# A nanobody against the Inhibitor I9 domain of subtilisin-like protease 10

The surface this nanobody covered was a stretch of β-strands and adjoining loops, with a hydrophobic patch bordered by charged side chains. It belongs to the Inhibitor I9 domain of subtilisin-like protease 10 from Arthroderma otae.

Target: SYIVVLKNDISSDDFKSHVAWATGVHNANVAKRDVPLAGMQRTFEMDIFKGYSGAFDRATLDDLLKNEQVDYIEPDRM

Starting nanobody: QVQLVESGGGLVQPGGSLRLSCAASGFTLSSYVMYWVRQAPGKGPEWLSHMYYDGGRIKYTDSVKGRFTISRDNAKNTLYLQMNSLKPDDTAVYYCVALELSYDVRAYWGQGTQVTVSS

Structures and outcomes alike came from a prediction model, and nothing was measured in an assay. Numbering runs sequentially along each chain and follows no antibody scheme. Each candidate was compared with the parent, meaning the best design up to that point. All mutations were in the binder.

At the start, the binder's framework and CDR3 covered target Ile48 and Phe49, its CDR2 met target Asp71, Tyr72 and Glu74, and its CDR3 also reached target Arg42 and Asp76.

## CDR3 and the target's charged border

For Y53R+S102T+Y103R, the model expected binding to fall. In the parent, CDR2 Tyr53 lay against target Arg77, while CDR3 Tyr103 packed on target Arg42 and made a backbone hydrogen bond to target Asp76. Binder Ser102 only grazed the surface. The candidate had no reliable pose, so contacts could not explain the drop.

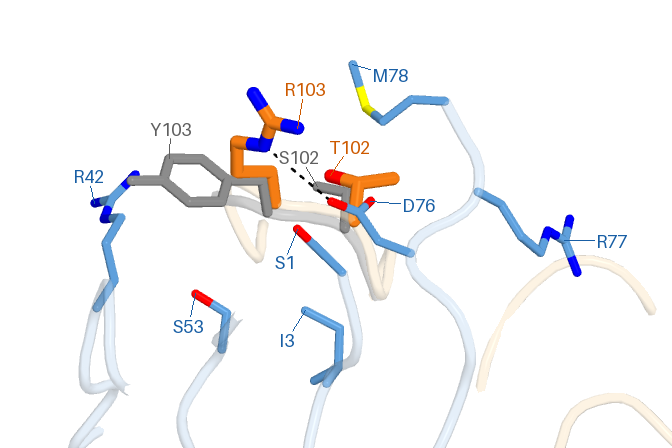
Y103R and S102T near target Arg42, Asp76 and Arg77, with old side chains gray, new ones orange and target residues blue. In every panel, a dashed line is a polar contact in that particular model; the discussion ignores those that don't recur across predictions.

Introducing L29I+Y52L+Y103R gave tighter predicted binding, and this became the parent. Binder Arg103 formed a salt bridge with target Asp76. CDR2 Leu52 kept its hold on target Tyr72, which gained packing from CDR1 Val33 and a hydrogen bond from CDR1 Tyr35. The smaller leucine may have let that ring settle in, though no mutation was isolated. Binder position 29 made no lasting contact.

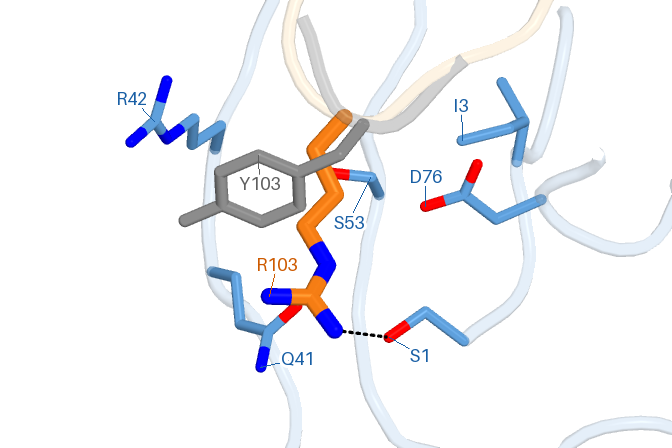
Y103R near target Arg42 and Asp76.

The computed verdict on L52Y+R103G+V105A was destabilizing. Binder Gly103 kept only a backbone hydrogen bond to target Asp76, while Ala105 still touched target Phe44. With tyrosine back at 52, binder Val33 and Tyr35 lost target Tyr72, which fits the idea that a bulky neighbor disturbs them.

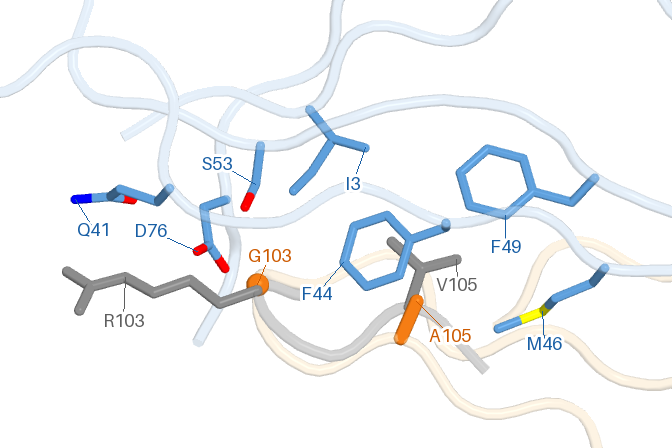
R103G and V105A near target Phe44, Phe49 and Asp76.

Against the target, L99G+D104N+A107K made for a much worse predicted binder, with no dependable pose. CDR3 Leu99 and Ala107 had both rested on target Phe49, and Asp104 had paired with target Arg42. Stripping one side chain from the ring and placing a charge beside it probably hurt.

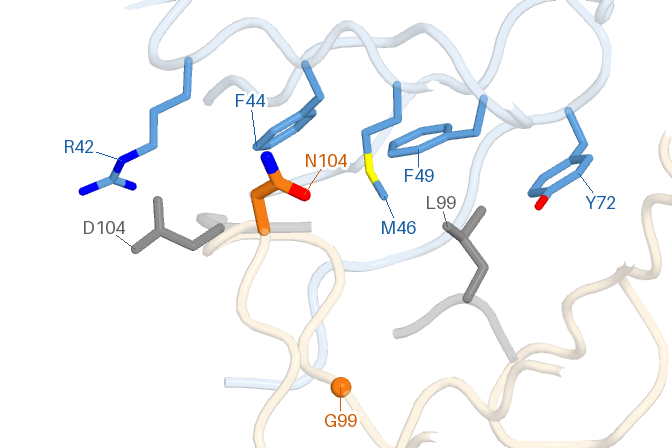
D104N and L99G near target Arg42 and Phe49.

## CDR1, CDR2 and the surroundings of target Tyr72

For Y32L+V33W+Y53V, the model expected binding to fall sharply and could not place the binder confidently. Binder Tyr32 had only brushed target Met78, but Val33 had packed on target Tyr72, and Tyr53 on target Glu74 and Arg77. Tryptophan may have been too large for the valine's space.

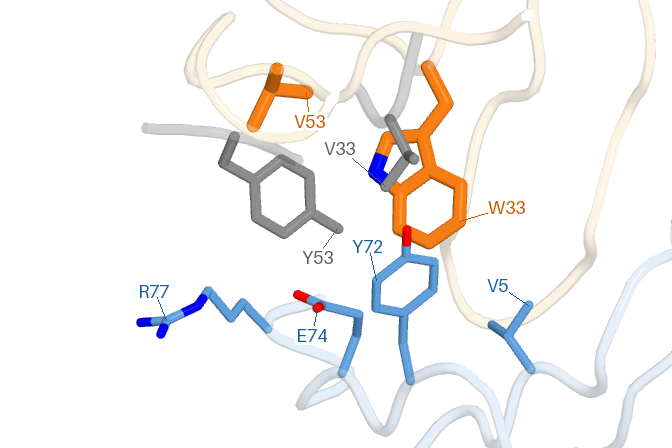
V33W and Y53V near target Tyr72, Glu74 and Arg77.

With H50Y+S102R, predicted binding became far looser. CDR2 Tyr50 kept the histidine's hydrogen bond to target Asp71 and added packing on target Tyr72, while CDR3 position 102 moved from target Met78 to Arg77. However, binder Lys59 lost its bond to the target Asp71 backbone, and binder Tyr35 and Val97 left target Phe49. The larger side chains may have displaced these contacts.

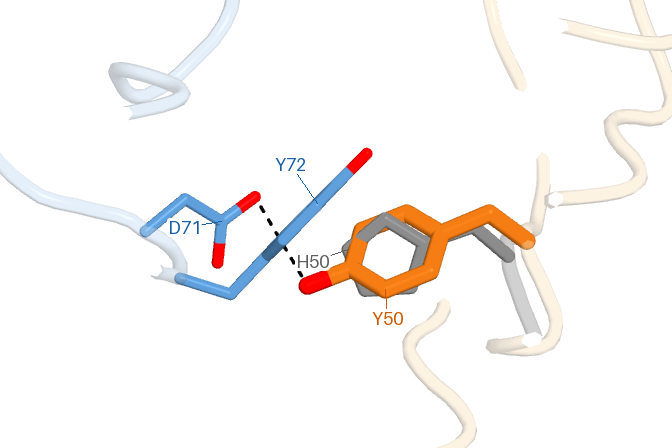
H50Y beside target Asp71 and Tyr72.

V33G+R103G+A107L was computed to be strongly destabilizing, and its pose was uncertain. The glycines removed the binder side chains that had met target Tyr72 and Asp76, while leucine added bulk where Ala107 had touched target Phe49. Any of the three could have contributed.

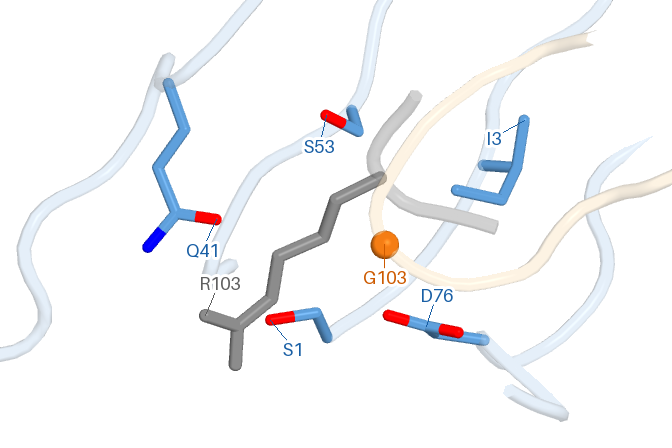
R103G near target Ser53 and Asp76, with the candidate laid onto the parent's pose.

Y32L+V33P+E100R made for a far poorer binder in the model. Binder Pro33 scarcely reached target Tyr72, Arg100 only grazed target Met78 where the glutamate had packed, and Leu32 made no stable contact. Binder Tyr35 and Val97 again left target Phe49. Proline may have distorted CDR1, though it was not tested alone.

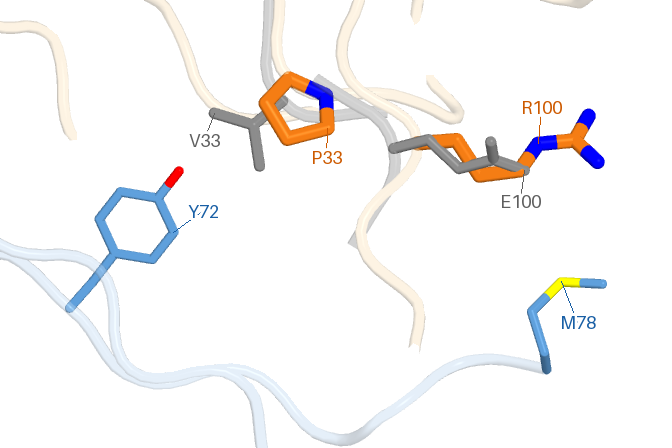
V33P and E100R near target Tyr72 and Met78.

For Y32I+L52V, the model expected a steep fall in binding and offered no trustworthy pose. Binder Tyr32 had contributed little direct contact, but it may have supported its loop. The shorter, β-branched valine may also have failed to reach target Tyr72 as Leu52 did.

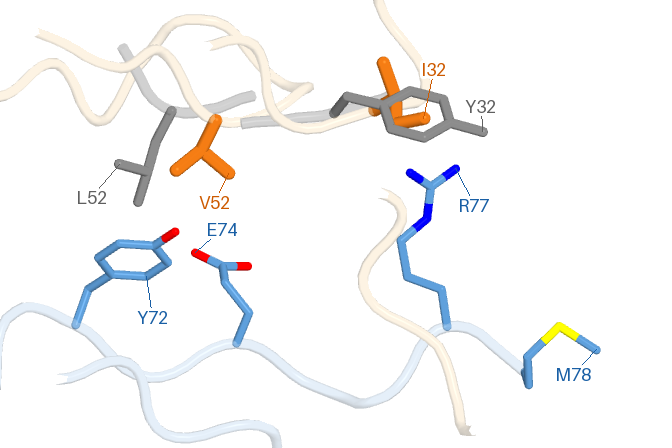
L52V and Y32I near target Tyr72, Glu74 and Met78.

## CDR3 from the hydrophobic patch to the C-terminal loop

Introducing Y32L+L99F+D104N left predicted binding about steady, and the parent was kept. Binder Phe99 covered target Ile48 as well as Phe49, and Asn104 replaced the salt bridge to target Arg42 with a hydrogen bond. Binder Leu32 made no lasting contact, and Val33 lost target Tyr72. Gains may have offset losses, but Y32L and D104N were both tolerable in this setting.

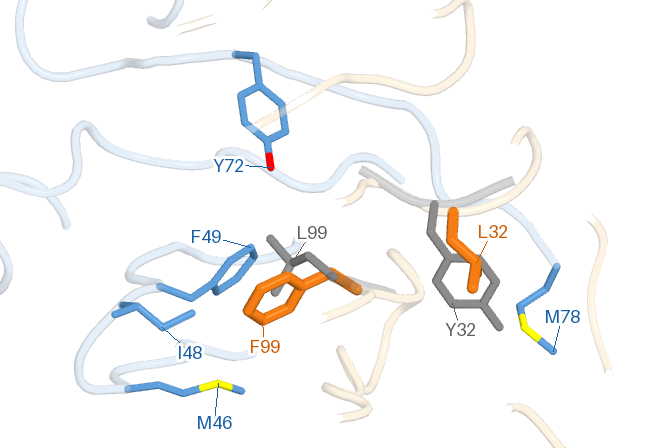
L99F and Y32L near target Ile48, Phe49 and Met78.

The model judged E100Q+L101F+D104L severely destabilizing and found no convincing pose. Binder Glu100 had touched target Met78, and Leu101 had fitted against target Ile3 and Glu74, where phenylalanine may have been too bulky. Unlike aspartate or asparagine, leucine at 104 offered no polar side chain to target Arg42.

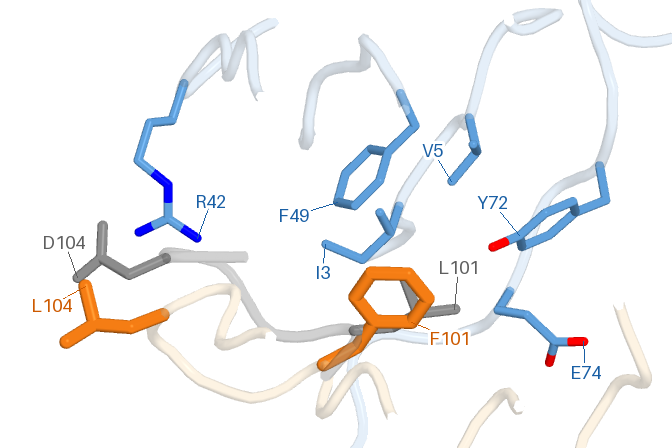
L101F and D104L near target Ile3, Arg42 and Glu74.

Against the target, K59N+L99W+R103T made for a much weaker predicted binder, again without a clear pose. It removed the binder charges that had paired with target Asp71 and Asp76. Tryptophan may also have overfilled the space at target Phe49 that had accepted leucine and phenylalanine.

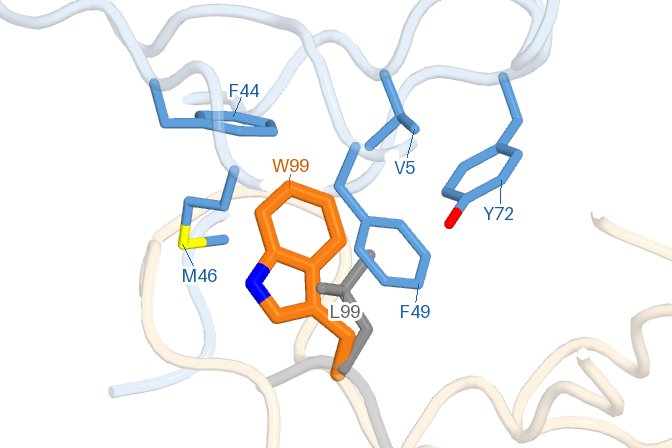
L99W near target Phe44, Met46 and Phe49, with the candidate laid onto the parent's pose.

For G56N+S102T+R103Y, the model expected binding to rise, and this became the parent. Binder Tyr103 traded the salt bridge for its original packing on target Arg42 and backbone bond to target Asp76, so the charge was not essential. Binder Thr102 stayed on target Met78, and CDR2 Asn56 made no stable contact. The contacts did not reveal which mutation mattered most.

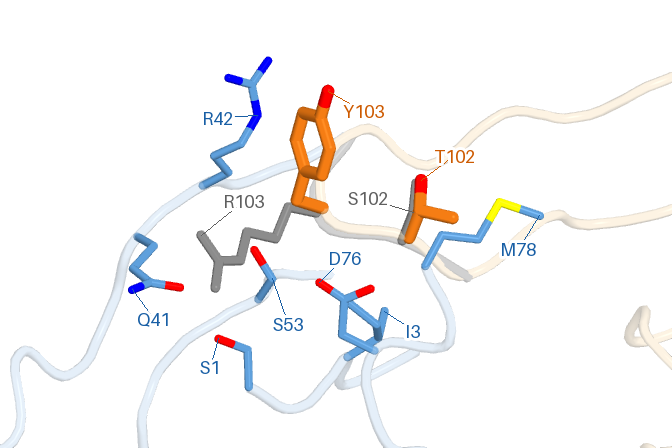
R103Y and S102T near target Arg42, Asp76 and Met78.

Introducing L52G+Y53P+T102S gave much looser predicted binding. Binder Gly52 lost target Tyr72, Pro53 kept target Glu74 but lost Arg77, and Ser102 still met target Met78. Binder Ala107 and Trp109 also left target Phe49. Glycine next to proline plausibly reshaped CDR2 as well as removing packing.

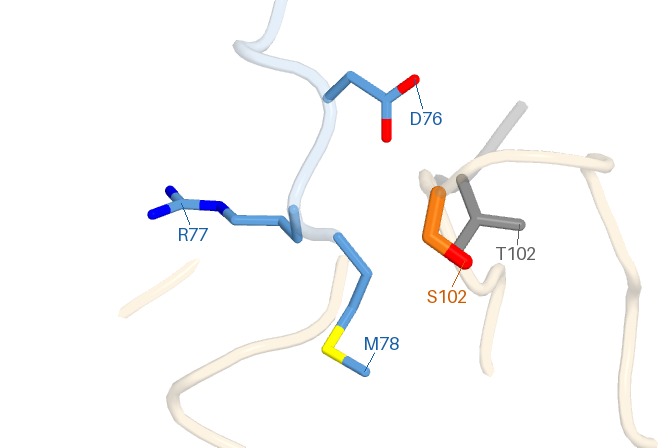
T102S near target Asp76, Arg77 and Met78.

The computed verdict on L101W+A107I was heavily destabilizing, with the pose unresolved. Binder Leu101 had packed on target Ile3 and Glu74 and made a backbone-to-backbone hydrogen bond with target Arg77, while Ala107 sat on target Phe49. Like earlier enlargements at these positions, the result suggested little spare room.

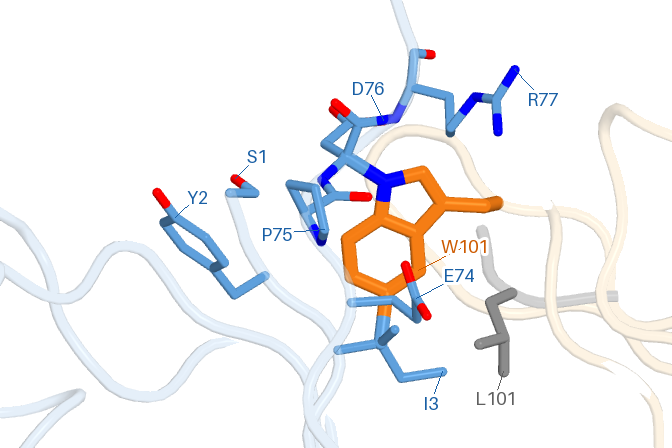
L101W near target Ile3, Glu74 and Arg77.

## CDR1 and CDR2 along the Tyr72 and Glu74 strand

Against the target, Y53R+E100R made for a better predicted binder, which became the parent. Binder Arg53 kept the tyrosine's packing on target Glu74, added a salt bridge to it, and hydrogen-bonded to the target Pro75 backbone. Binder position 100 had no stable contact before or after, so Arg53 was the likelier contributor. Both mutations had appeared in losing candidates, so their effects probably depended on the accompanying residues.

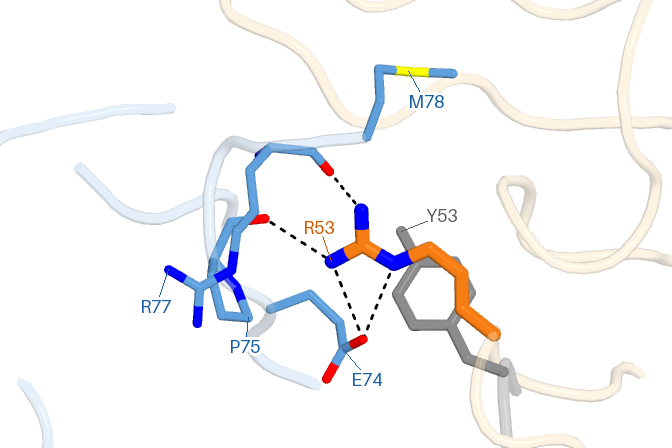
Y53R near target Glu74, Pro75 and Arg77.

For V33P+L52Y, the model expected binding to drop a long way. Binder Pro33 again barely reached target Tyr72. Binder Tyr52 gained a hydrogen bond to target Asp71 but left Glu74, and binder Arg53 lost its bond to target Pro75. The new bond apparently could not offset the disturbed fit.

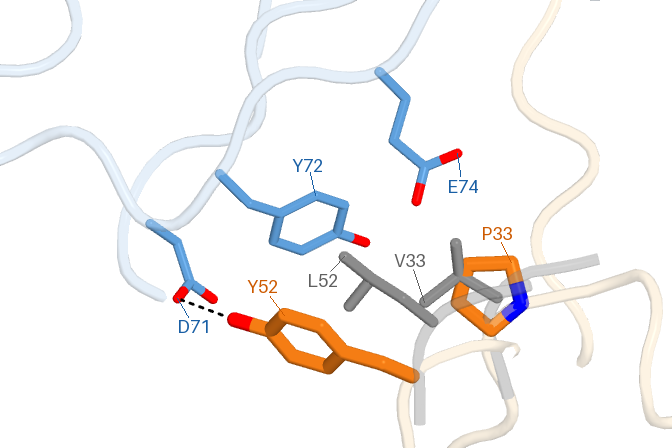
L52Y and V33P near target Asp71, Tyr72 and Glu74.

With V33L+Y35Q, predicted binding loosened greatly and the pose shifted. Binder Leu33 only skimmed target Tyr72. Binder Gln35 bonded to the target Ile48 backbone, giving up the tyrosine's packing on target Phe49 and hydrogen bond to Tyr72. Binder His50 and Lys59 lost hydrogen bonds to target Asp71, suggesting that the original CDR1 pair helped position CDR2.

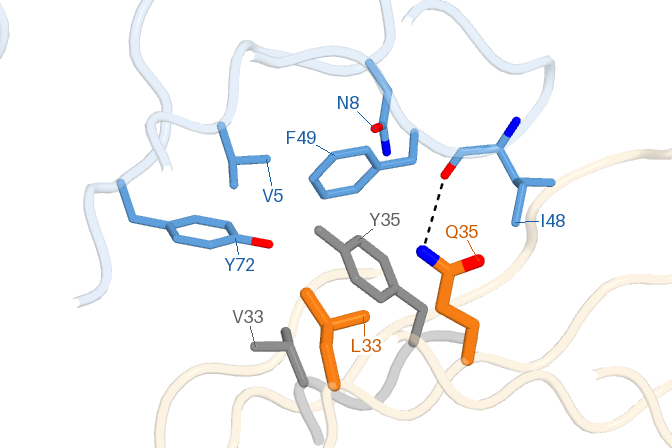
Y35Q and V33L near target Ile48, Phe49 and Tyr72.

## The whole interface

The best design was the Y53R+E100R candidate, which carried L29I+Y52L+Y53R+G56N+S102T+E100R relative to the start. Its predicted binding was far better than the starting nanobody's, and its modelled interface was confident.

Final nanobody: QVQLVESGGGLVQPGGSLRLSCAASGFTISSYVMYWVRQAPGKGPEWLSHMLRDGNRIKYTDSVKGRFTISRDNAKNTLYLQMNSLKPDDTAVYYCVALRLTYDVRAYWGQGTQVTVSS

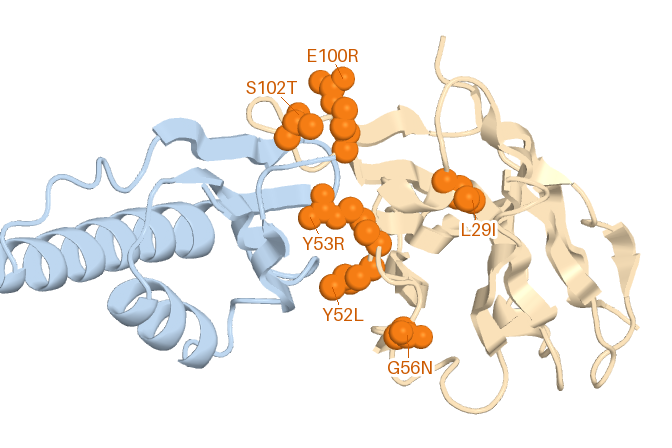
The final complex, with the target pale blue, the binder pale orange and side chains that differ from the start shown as orange spheres.

The predictions favored close hydrophobic cover of target Phe49, supplied by binder Tyr35, Val97, Leu99, Ala107 and Trp109, with binder Leu101 and Val105 on nearby target Ile3. At target Tyr72, they favored moderate aliphatic side chains at binder Val33 and Leu52, plus the hydrogen bond from Tyr35.

Around that core, they favored complementary polar groups: binder His50 and Lys59 for target Asp71, binder Arg53 and Arg57 for target Glu74, and binder Asp104 for target Arg42. Binder position 103 appeared in improved candidates as either tyrosine or arginine.

The things to avoid were replacing binder Val33, moving away from leucine at 52, enlarging 101 or 107, and putting glycine or tryptophan at 99. All of these came with weaker predicted binding, but always alongside other mutations, so each remains an inference.